The target is an Imm30 family immunity protein from an unclassified Myxococcus, possibly a single domain of it: MGTEEAVRVLLESRLMRKREEVVRFEGALEFLSSASDAEAHLVEMHLAFDDAARHLEVMHGLVHLLESFDVAAQVRAFVEVLDRLCVQAPEWTKTLLFRLLGDELASAELRRALRSGSSSSLDAAKRVLAQVVSVDDAAFAADAKQVLDALE

The starting design is a 66-residue minibinder: MSERKEEKRERFLEEEAKIMARFMKSLNEAGEEDFDGDDAEEFLFRRKRMFKLFLREVEKFRKRLQ

This is the structural model for those sequences.
């Protein structure tokens, strides 16, 4: 299995509606965790998140995989795809964002990436961050507000 | 360590514990299902391997939070 094929397998099997799809998804995660050229595919890997996935415990392995890469590379890929991701996988988008806000280095990279990113990524980020500020996540509200303020 | 930083750590550890519990449930259910012999053994082996990778990543994450 090559790296491009492994990414294709992640995307094709991401809903995990059958055992075969679970097996394929897990195998792709394991391959990518040790593939030296996997970092080149971080954007496509993010697109494998889907809120309709039947096995969130398996999909969470993709969170861990993405976090195993250089933090700046992870964050840049997240921001690049954020406008699509927040539509396709809003709950996974929030999970990724909370984890980035919980790390000082990742938060700093997030502010940098959003300032240099597309307007559609910036708009998406403002919407998701505003949700964090408004309500349920008091632990992260100040961090989310700090990022929002830095974007002005 | 600030109170807010500790709250975030607790939130993340709680989230990881929920996922760990789902992994354990998944392993238990796989053991109860009527598989063909070879398929069952391979499926459990992969799930155990993925669980080991999960634990390794949780440990890395805990170190980052410190």
């Amino acid at each position: 299995m090559g790296t491009e094929e492994a990414v294709r397998v992640l995307l094709e099997s991401r809903l995990m509606r059958k055992r075969e799809e679970v097996v394929r998804f897990e195998g792709a995660l394991e391959f990518l965790s040790s593939a030296s050229d996997a970092e080149a595919h971080l954007v496509e890997m993010h697109l494998a998140f889907d809120d309709a996935a039947r096995h969130l415990e398996v999909m969470h392995g993709l969170v861990h995989l993405l976090e195993s890469f250089d933090v700046a590379a992870q964050v840049r890929a997240f921001v690049e795809v954020l406008d699509r991701l927040c539509v396709q996988a809003p709950e996974w988008t929030k999970t990724l964002l909370f984890r980035l806000l919980g790390d000082e280095l990742a938060s700093a990279e997030l502010r940098r990436a959003l300032r240099s990113g597309s307007s559609s990524s910036l708009d998406a980020a403002k919407r998701v961050l505003a949700q964090v500020v408004s309500v349920d996540d008091a632990a992260f509200a100040a961090d989310a507000k700090q990022v929002l303020d830095a974007l002005e | 360590m600030s109170e807010r930083k500790e709250e975030k750590r607790e939130r993340f550890l709680e989230e990881e514990a929920k996922i760990m519990a789902r992994f354990m449930k998944s392993l238990n259910e796989a053991g109860e299902e009527d598989f063909d012999g070879d398929d069952a053994e391979e499926f459990l082996f992969r799930r155990k391997r993925m669980f080991k990778l999960f634990l390794r990543e949780v440990e890395k994450f805990r170190k980052r939070l410190q």

The site is helical and rich in charged residues. Binder helix 1 runs from target Phe98, Arg99 and Phe140 toward target Leu56, Glu57 and His60. The binder's loop reaches target Arg19, and helix 2 passes target Val23, Glu26, Glu30 and His64. All complexes here are computed models, so every binding outcome is a prediction rather than a measurement.

Compared with the starting design, the binder carrying Arg22 to Met and Glu57 to Asp shows a predicted gain in affinity. In helix 1, Arg22 lies against target Leu56 and Glu57, while Met keeps only the leucine, a suitable partner for a nonpolar side chain. In helix 2, binder residue 57 meets target His64 as either Glu or Asp. Neither mutation can be credited alone, and both are carried forward.

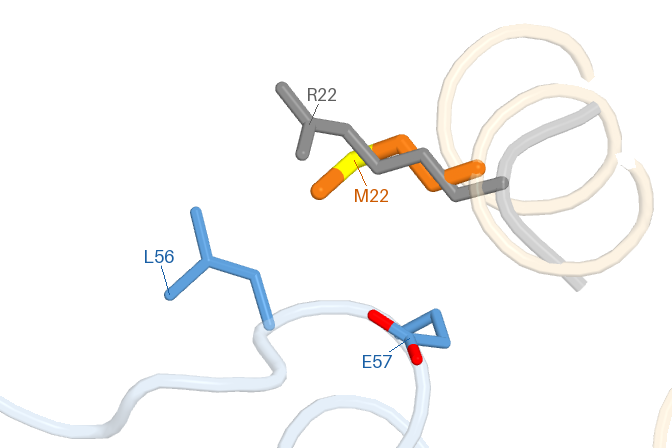
Binder Arg22 to Met near target Leu56 and Glu57, with the old side chain gray, the new one orange and target residues blue. Each close-up shows one of several predicted models, with close polar atoms joined by dashes; some don't hold up in repeat predictions, and the text doesn't count them.

In a word, the prediction for Phe35 to Pro with Met50 to Leu is neutral. Pro gives up the loop contact that Phe35 makes with target Arg19, while Leu50 in helix 2 stays on target Glu26 and also reaches target Glu30. The effects may be small or may cancel, and neither mutation is kept.

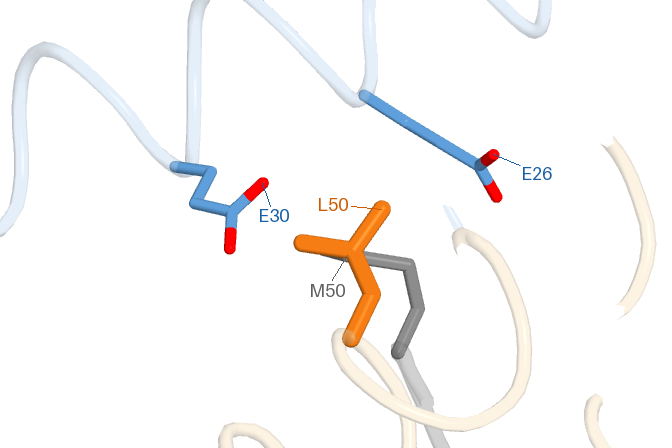
Binder Met50 to Leu beside target Glu26 and Glu30.

If you mutate Arg11 to His, predicted binding goes up sharply. In helix 1, Arg11 forms a salt bridge with target Asp137 and touches target Phe140. His loses the bridge and rests against target Phe98 and Phe140, suggesting that a compact ring suits this aromatic patch better than a long charged chain. Elsewhere, binder Leu53 gains contact with target Glu30 and binder Glu7 leaves target Ala139. This variant becomes the best design so far.

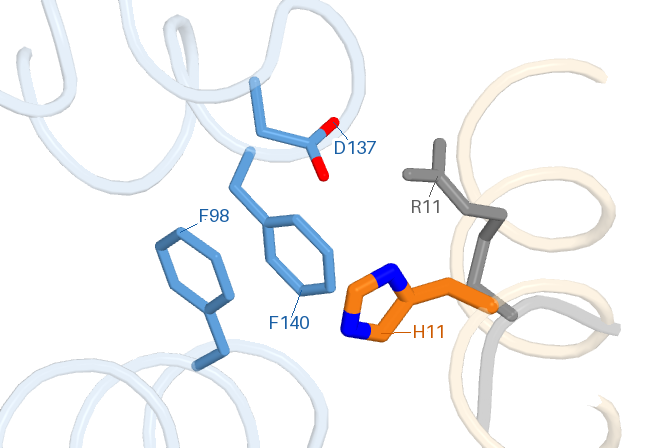
Binder Arg11 to His with target Phe98, Asp137 and Phe140.

The Lys8 to Tyr variant seems, as modeled, to bind less strongly than the best design so far. Lys8 in helix 1 lies over target Ala139 and Phe140 and pairs with target Asp143. Tyr touches more of the surface and hydrogen bonds to target Asp143 and the backbone of target Ala139, but has no charge for the salt bridge. Binder Arg47 also loses packing against target Glu26. The added contacts apparently fail to repay these losses, so Lys8 stays.

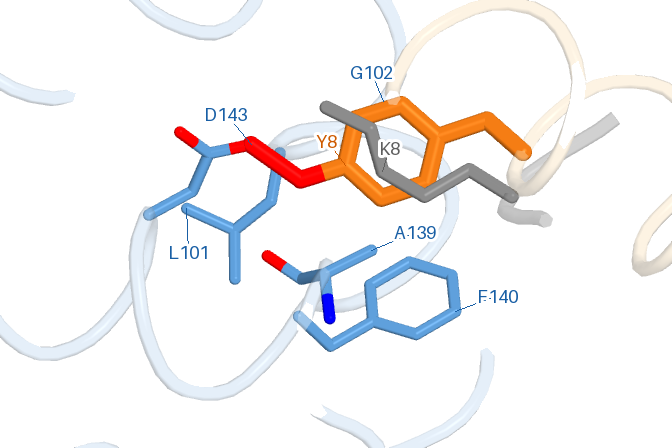
Binder Lys8 to Tyr near target Gly102, Ala139, Phe140 and Asp143.

The Met50 to Lys variant is expected to bind far less strongly. Met50 rests on target Glu26 and Glu30, and Lys makes a salt bridge to the latter. However, binder Arg47 and Leu53 lose their packing on these glutamates, and binder Ser26 loses a hydrogen bond to target Glu57. The new charge pair may come at the cost of the surrounding fit, and Met50 is retained.

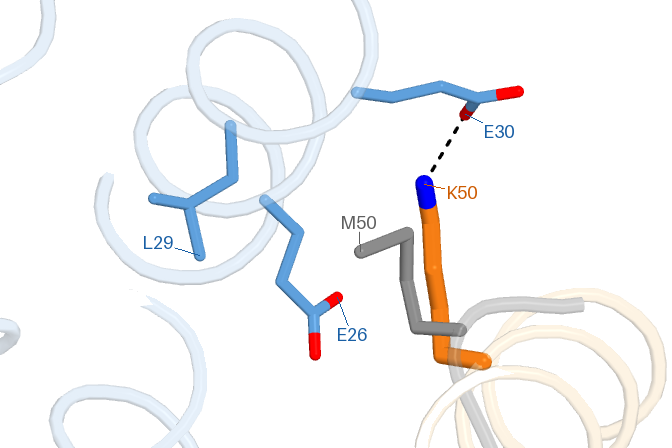
Binder Met50 to Lys with target Glu26, Leu29 and Glu30.

Against the best design so far, the binder carrying Glu15 to His and Glu16 to Gln shows a large loss of predicted affinity. Both helix 1 glutamates form salt bridges with target Arg99. Glu15 also touches target His60, and Glu16 hydrogen bonds to target His60 and His64. The variant cannot be placed reliably on the target and is dropped. Removing both negative charges is a plausible cause, though their shares are unknown.

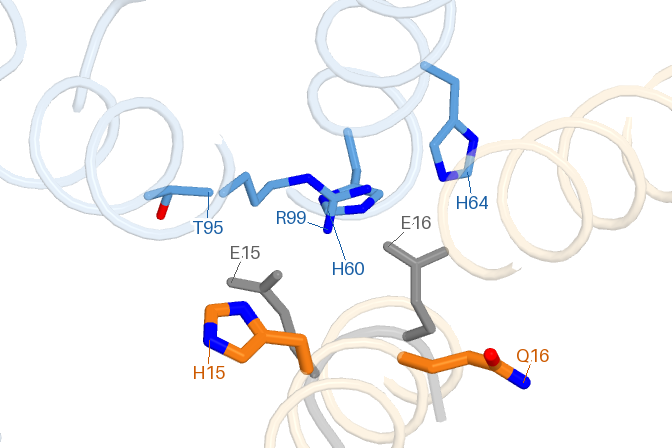
Binder Glu15 to His and Glu16 to Gln, laid onto the earlier design's pose, with target His60, His64, Thr95 and Arg99.

Ile19 to Val with Leu53 to Gly is best summed up as neutral in the prediction. Val preserves the helix 1 contacts with target Glu57 and His60, while Gly in helix 2 loses target Glu30. Binder Glu16 loses its hydrogen bonds and salt bridge, perhaps offset by new contacts from binder Glu7, Met22 and Phe54. The pair is not adopted.

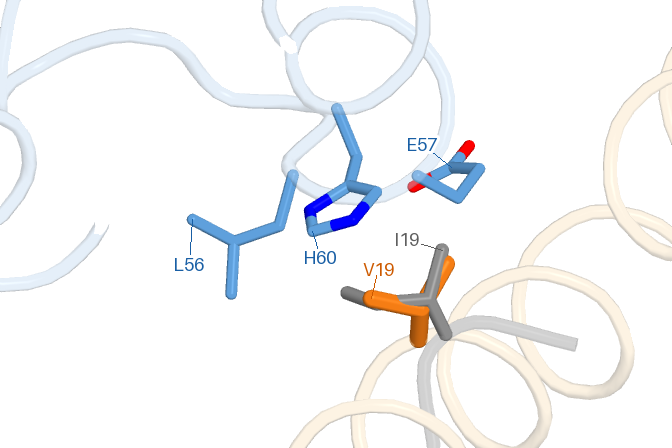
Binder Ile19 to Val beside target Leu56, Glu57 and His60.

If you change Arg4 to Glu, computed binding goes down. Arg4, near the start of helix 1, sits against target Ala139, whereas Glu only grazes target Ala139 and Ala142. A negative charge may also be unwelcome near target Asp143. Arg4 stays.

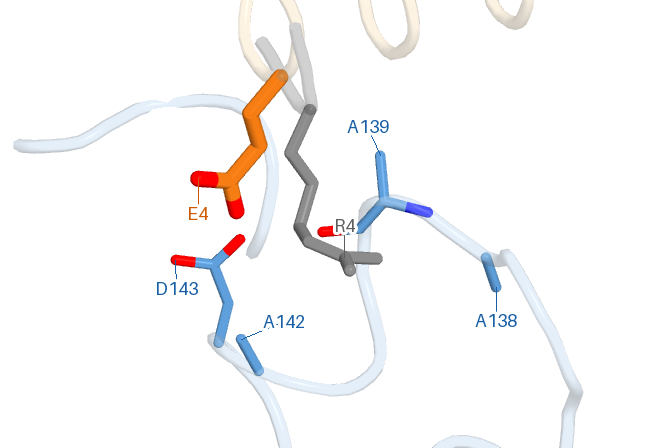
Binder Arg4 to Glu with target Ala138, Ala139, Ala142 and Asp143.

The models suggest that the Phe43 to Val variant binds less strongly than the best design so far. In helix 2, Phe43 covers target Arg19, Val22 and Val23, while Val only brushes the arginine. It is probably too small to span this largely nonpolar patch and is not kept.

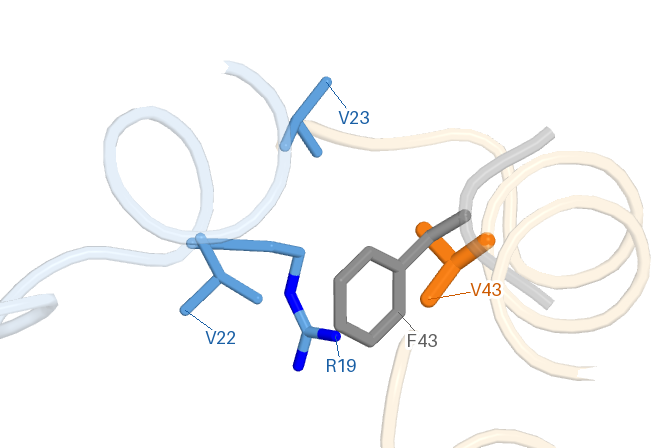
Binder Phe43 to Val facing target Arg19, Val22 and Val23.

The Phe12 to His variant is predicted to bind about as strongly. Phe12 in helix 1 sits among target Phe98, Arg99, Gly102 and Phe140, and His holds all but the glycine. Binder Glu15 and Arg47 lose some packing too. Another flat ring appears to be an adequate substitute, but Phe12 remains.

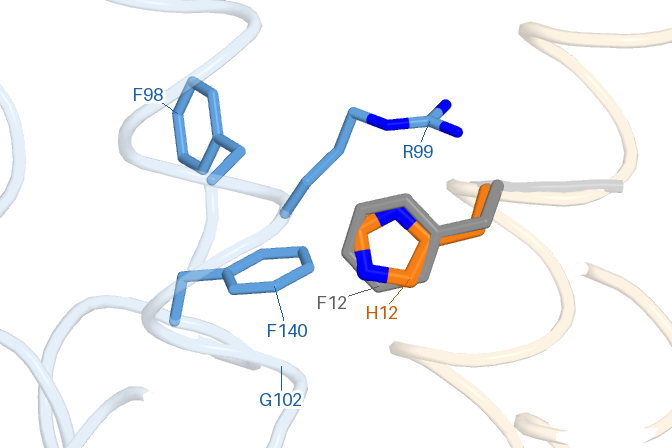
Binder Phe12 to His among target Phe98, Arg99, Gly102 and Phe140.

Relative to the best design so far, the binder carrying Lys8 to Ser shows a steep predicted loss of affinity. Ser makes only glancing contact with target Gly102 and Phe140, giving up the packing on target Ala139 and the bridge to target Asp143. Tyr loses the charge but still covers the surface, whereas Ser supplies neither, which may explain the larger drop. Lys8 is kept.

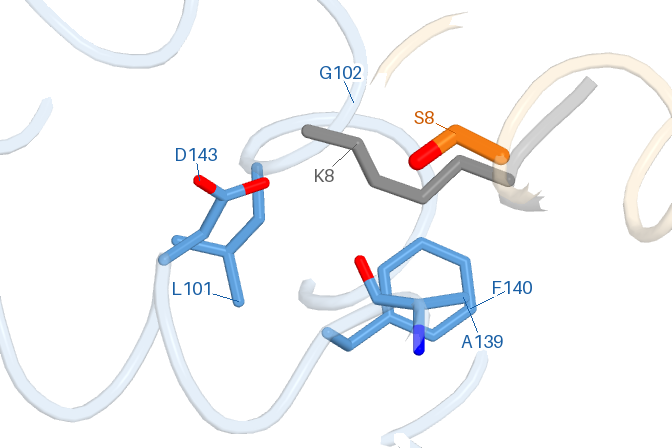
Binder Lys8 to Ser near target Gly102, Ala139, Phe140 and Asp143.

For Phe43 to Trp, the one-word prediction is better. Trp meets the same target residues, Arg19, Val22 and Val23, and its larger ring probably covers them more fully. Nearby, binder Arg46 gains a hydrogen bond to the backbone of target Val23 and a salt bridge with target Glu26. In exchange, binder Ser26 and Arg47 lose their polar links to target Glu57, and Arg47 loses packing on target Glu26. Trp43 is carried forward.

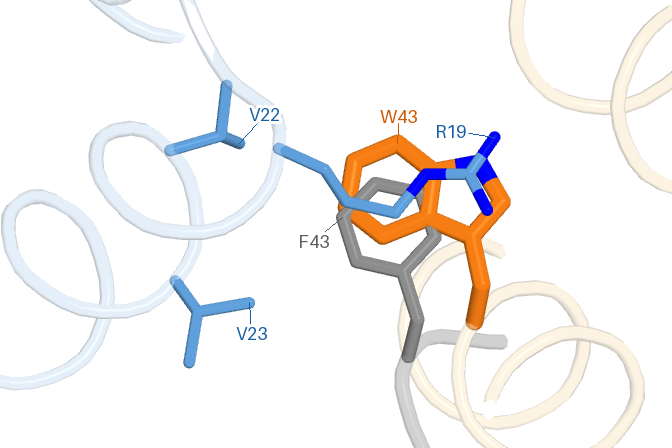
Binder Phe43 to Trp facing target Arg19, Val22 and Val23.

If you mutate Leu13 to Asp, predicted binding falls sharply. Leu13 in helix 1 has no consistent contact with the target, and the variant has no dependable placement, so contacts do not explain the result. Asp favors helices less than Leu and may disturb the binder's own fold. The mutation is discarded.

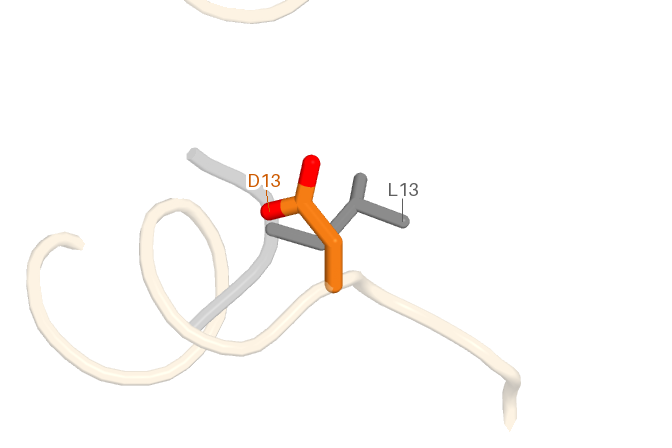
Binder Leu13 to Asp, laid onto the earlier design's pose, with no target residue close enough to draw.

The variant with Phe12 to Gly and Arg47 to Ser appears, by prediction, to bind far less strongly than the best design so far. It removes both the ring lying among target Phe98, Arg99, Gly102 and Phe140 and a helix 2 charge paired with target Glu26. Gly may also loosen helix 1. The resulting complex is uncertain, neither mutation can be blamed alone, and both are dropped.

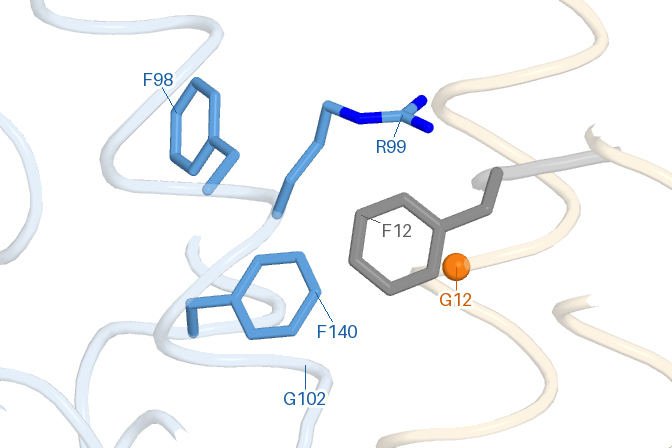
Binder Phe12 to Gly with target Phe98, Arg99, Gly102 and Phe140.

The Arg4 to Lys variant is expected to bind about as strongly. In the best design so far, Arg4 touches target Ala139 and pairs with target Asp143, while Lys merely skims target Ala138. Given the loss with Glu, the charge here may matter more than the exact contacts. Arg4 is retained.

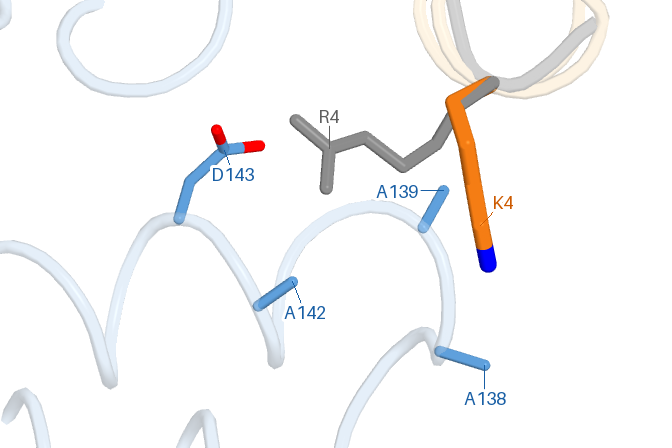
Binder Arg4 to Lys with target Ala138, Ala139, Ala142 and Asp143.

Compared with the best design so far, the binder carrying Ile19 to Val alone shows essentially no change in predicted affinity. Both branched side chains lie against target Glu57 and His60, so the extra carbon of Ile seems to add little. The design stays as it is.

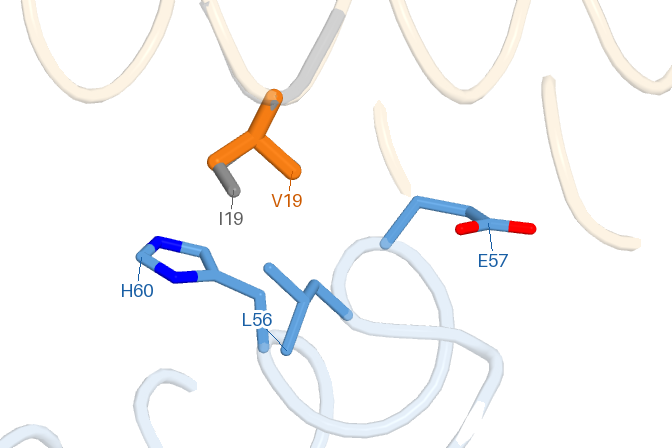
Binder Ile19 to Val near target Leu56, Glu57 and His60.

Summed up in a word, Lys8 to Tyr with Val58 to Ser is predicted to be neutral. Tyr again trades the salt bridge with target Asp143 for wider packing and hydrogen bonds, and residue 58 in helix 2 hardly reaches target His64 either way. Binder Arg4 gains packing on target Asp143, while binder Glu16 loses packing on target His60. The difference from the earlier Tyr variant could reflect Ser58 or the Trp43 now present. Neither mutation is adopted.

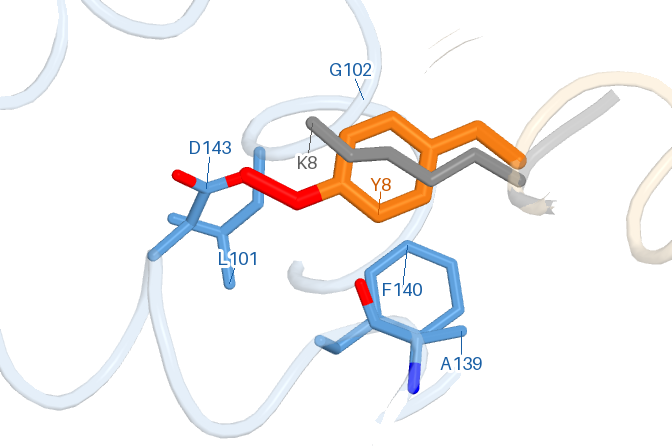
Binder Lys8 to Tyr with target Gly102, Ala139, Phe140 and Asp143.

The best design overall combines Arg11 to His, Arg22 to Met, Phe43 to Trp and Glu57 to Asp. Its interface is modeled with confidence, and it is predicted to bind far better than the start: MSERKEEKREHFLEEEAKIMAMFMKSLNEAGEEDFDGDDAEEWLFRRKRMFKLFLRDVEKFRKRLQ

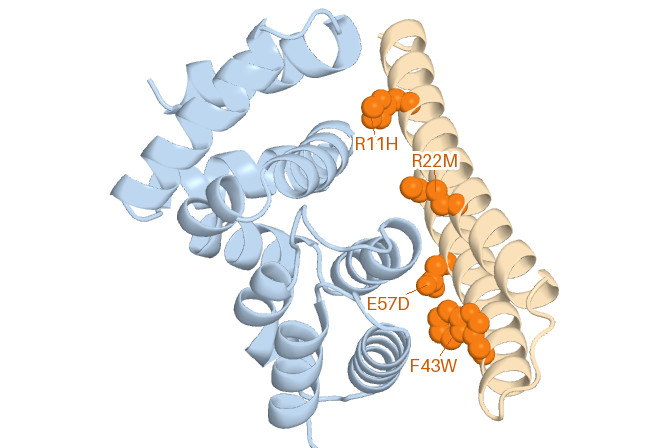
The final complex, with the target pale blue, the binder pale orange and side chains that differ from the start as orange spheres.

Against this target, the predictions favor rings on two nonpolar patches. Binder His11 and Phe or His at position 12 suit the area around target Phe98 and Phe140. At binder position 43, over target Arg19, Val22 and Val23, Trp does better than Phe, and Phe better than Val. Nonpolar side chains serve at binder positions 19 (Ile or Val) and 50 (Met or Leu), and Met22 and Asp57 are supported as a pair.

Around these patches, the predictions favor complementary charges: binder Lys8 and Arg or Lys at position 4 near target Asp143, and binder Glu15 and Glu16 facing target Arg99. In the binder, they argue against acids at positions 4 and 13, Ser at 8, Lys at 50, replacing Glu15 and Glu16 together, and stripping Phe12 and Arg47 together. Tyr8 brings no predicted gain in either setting, despite its broader contact with the target.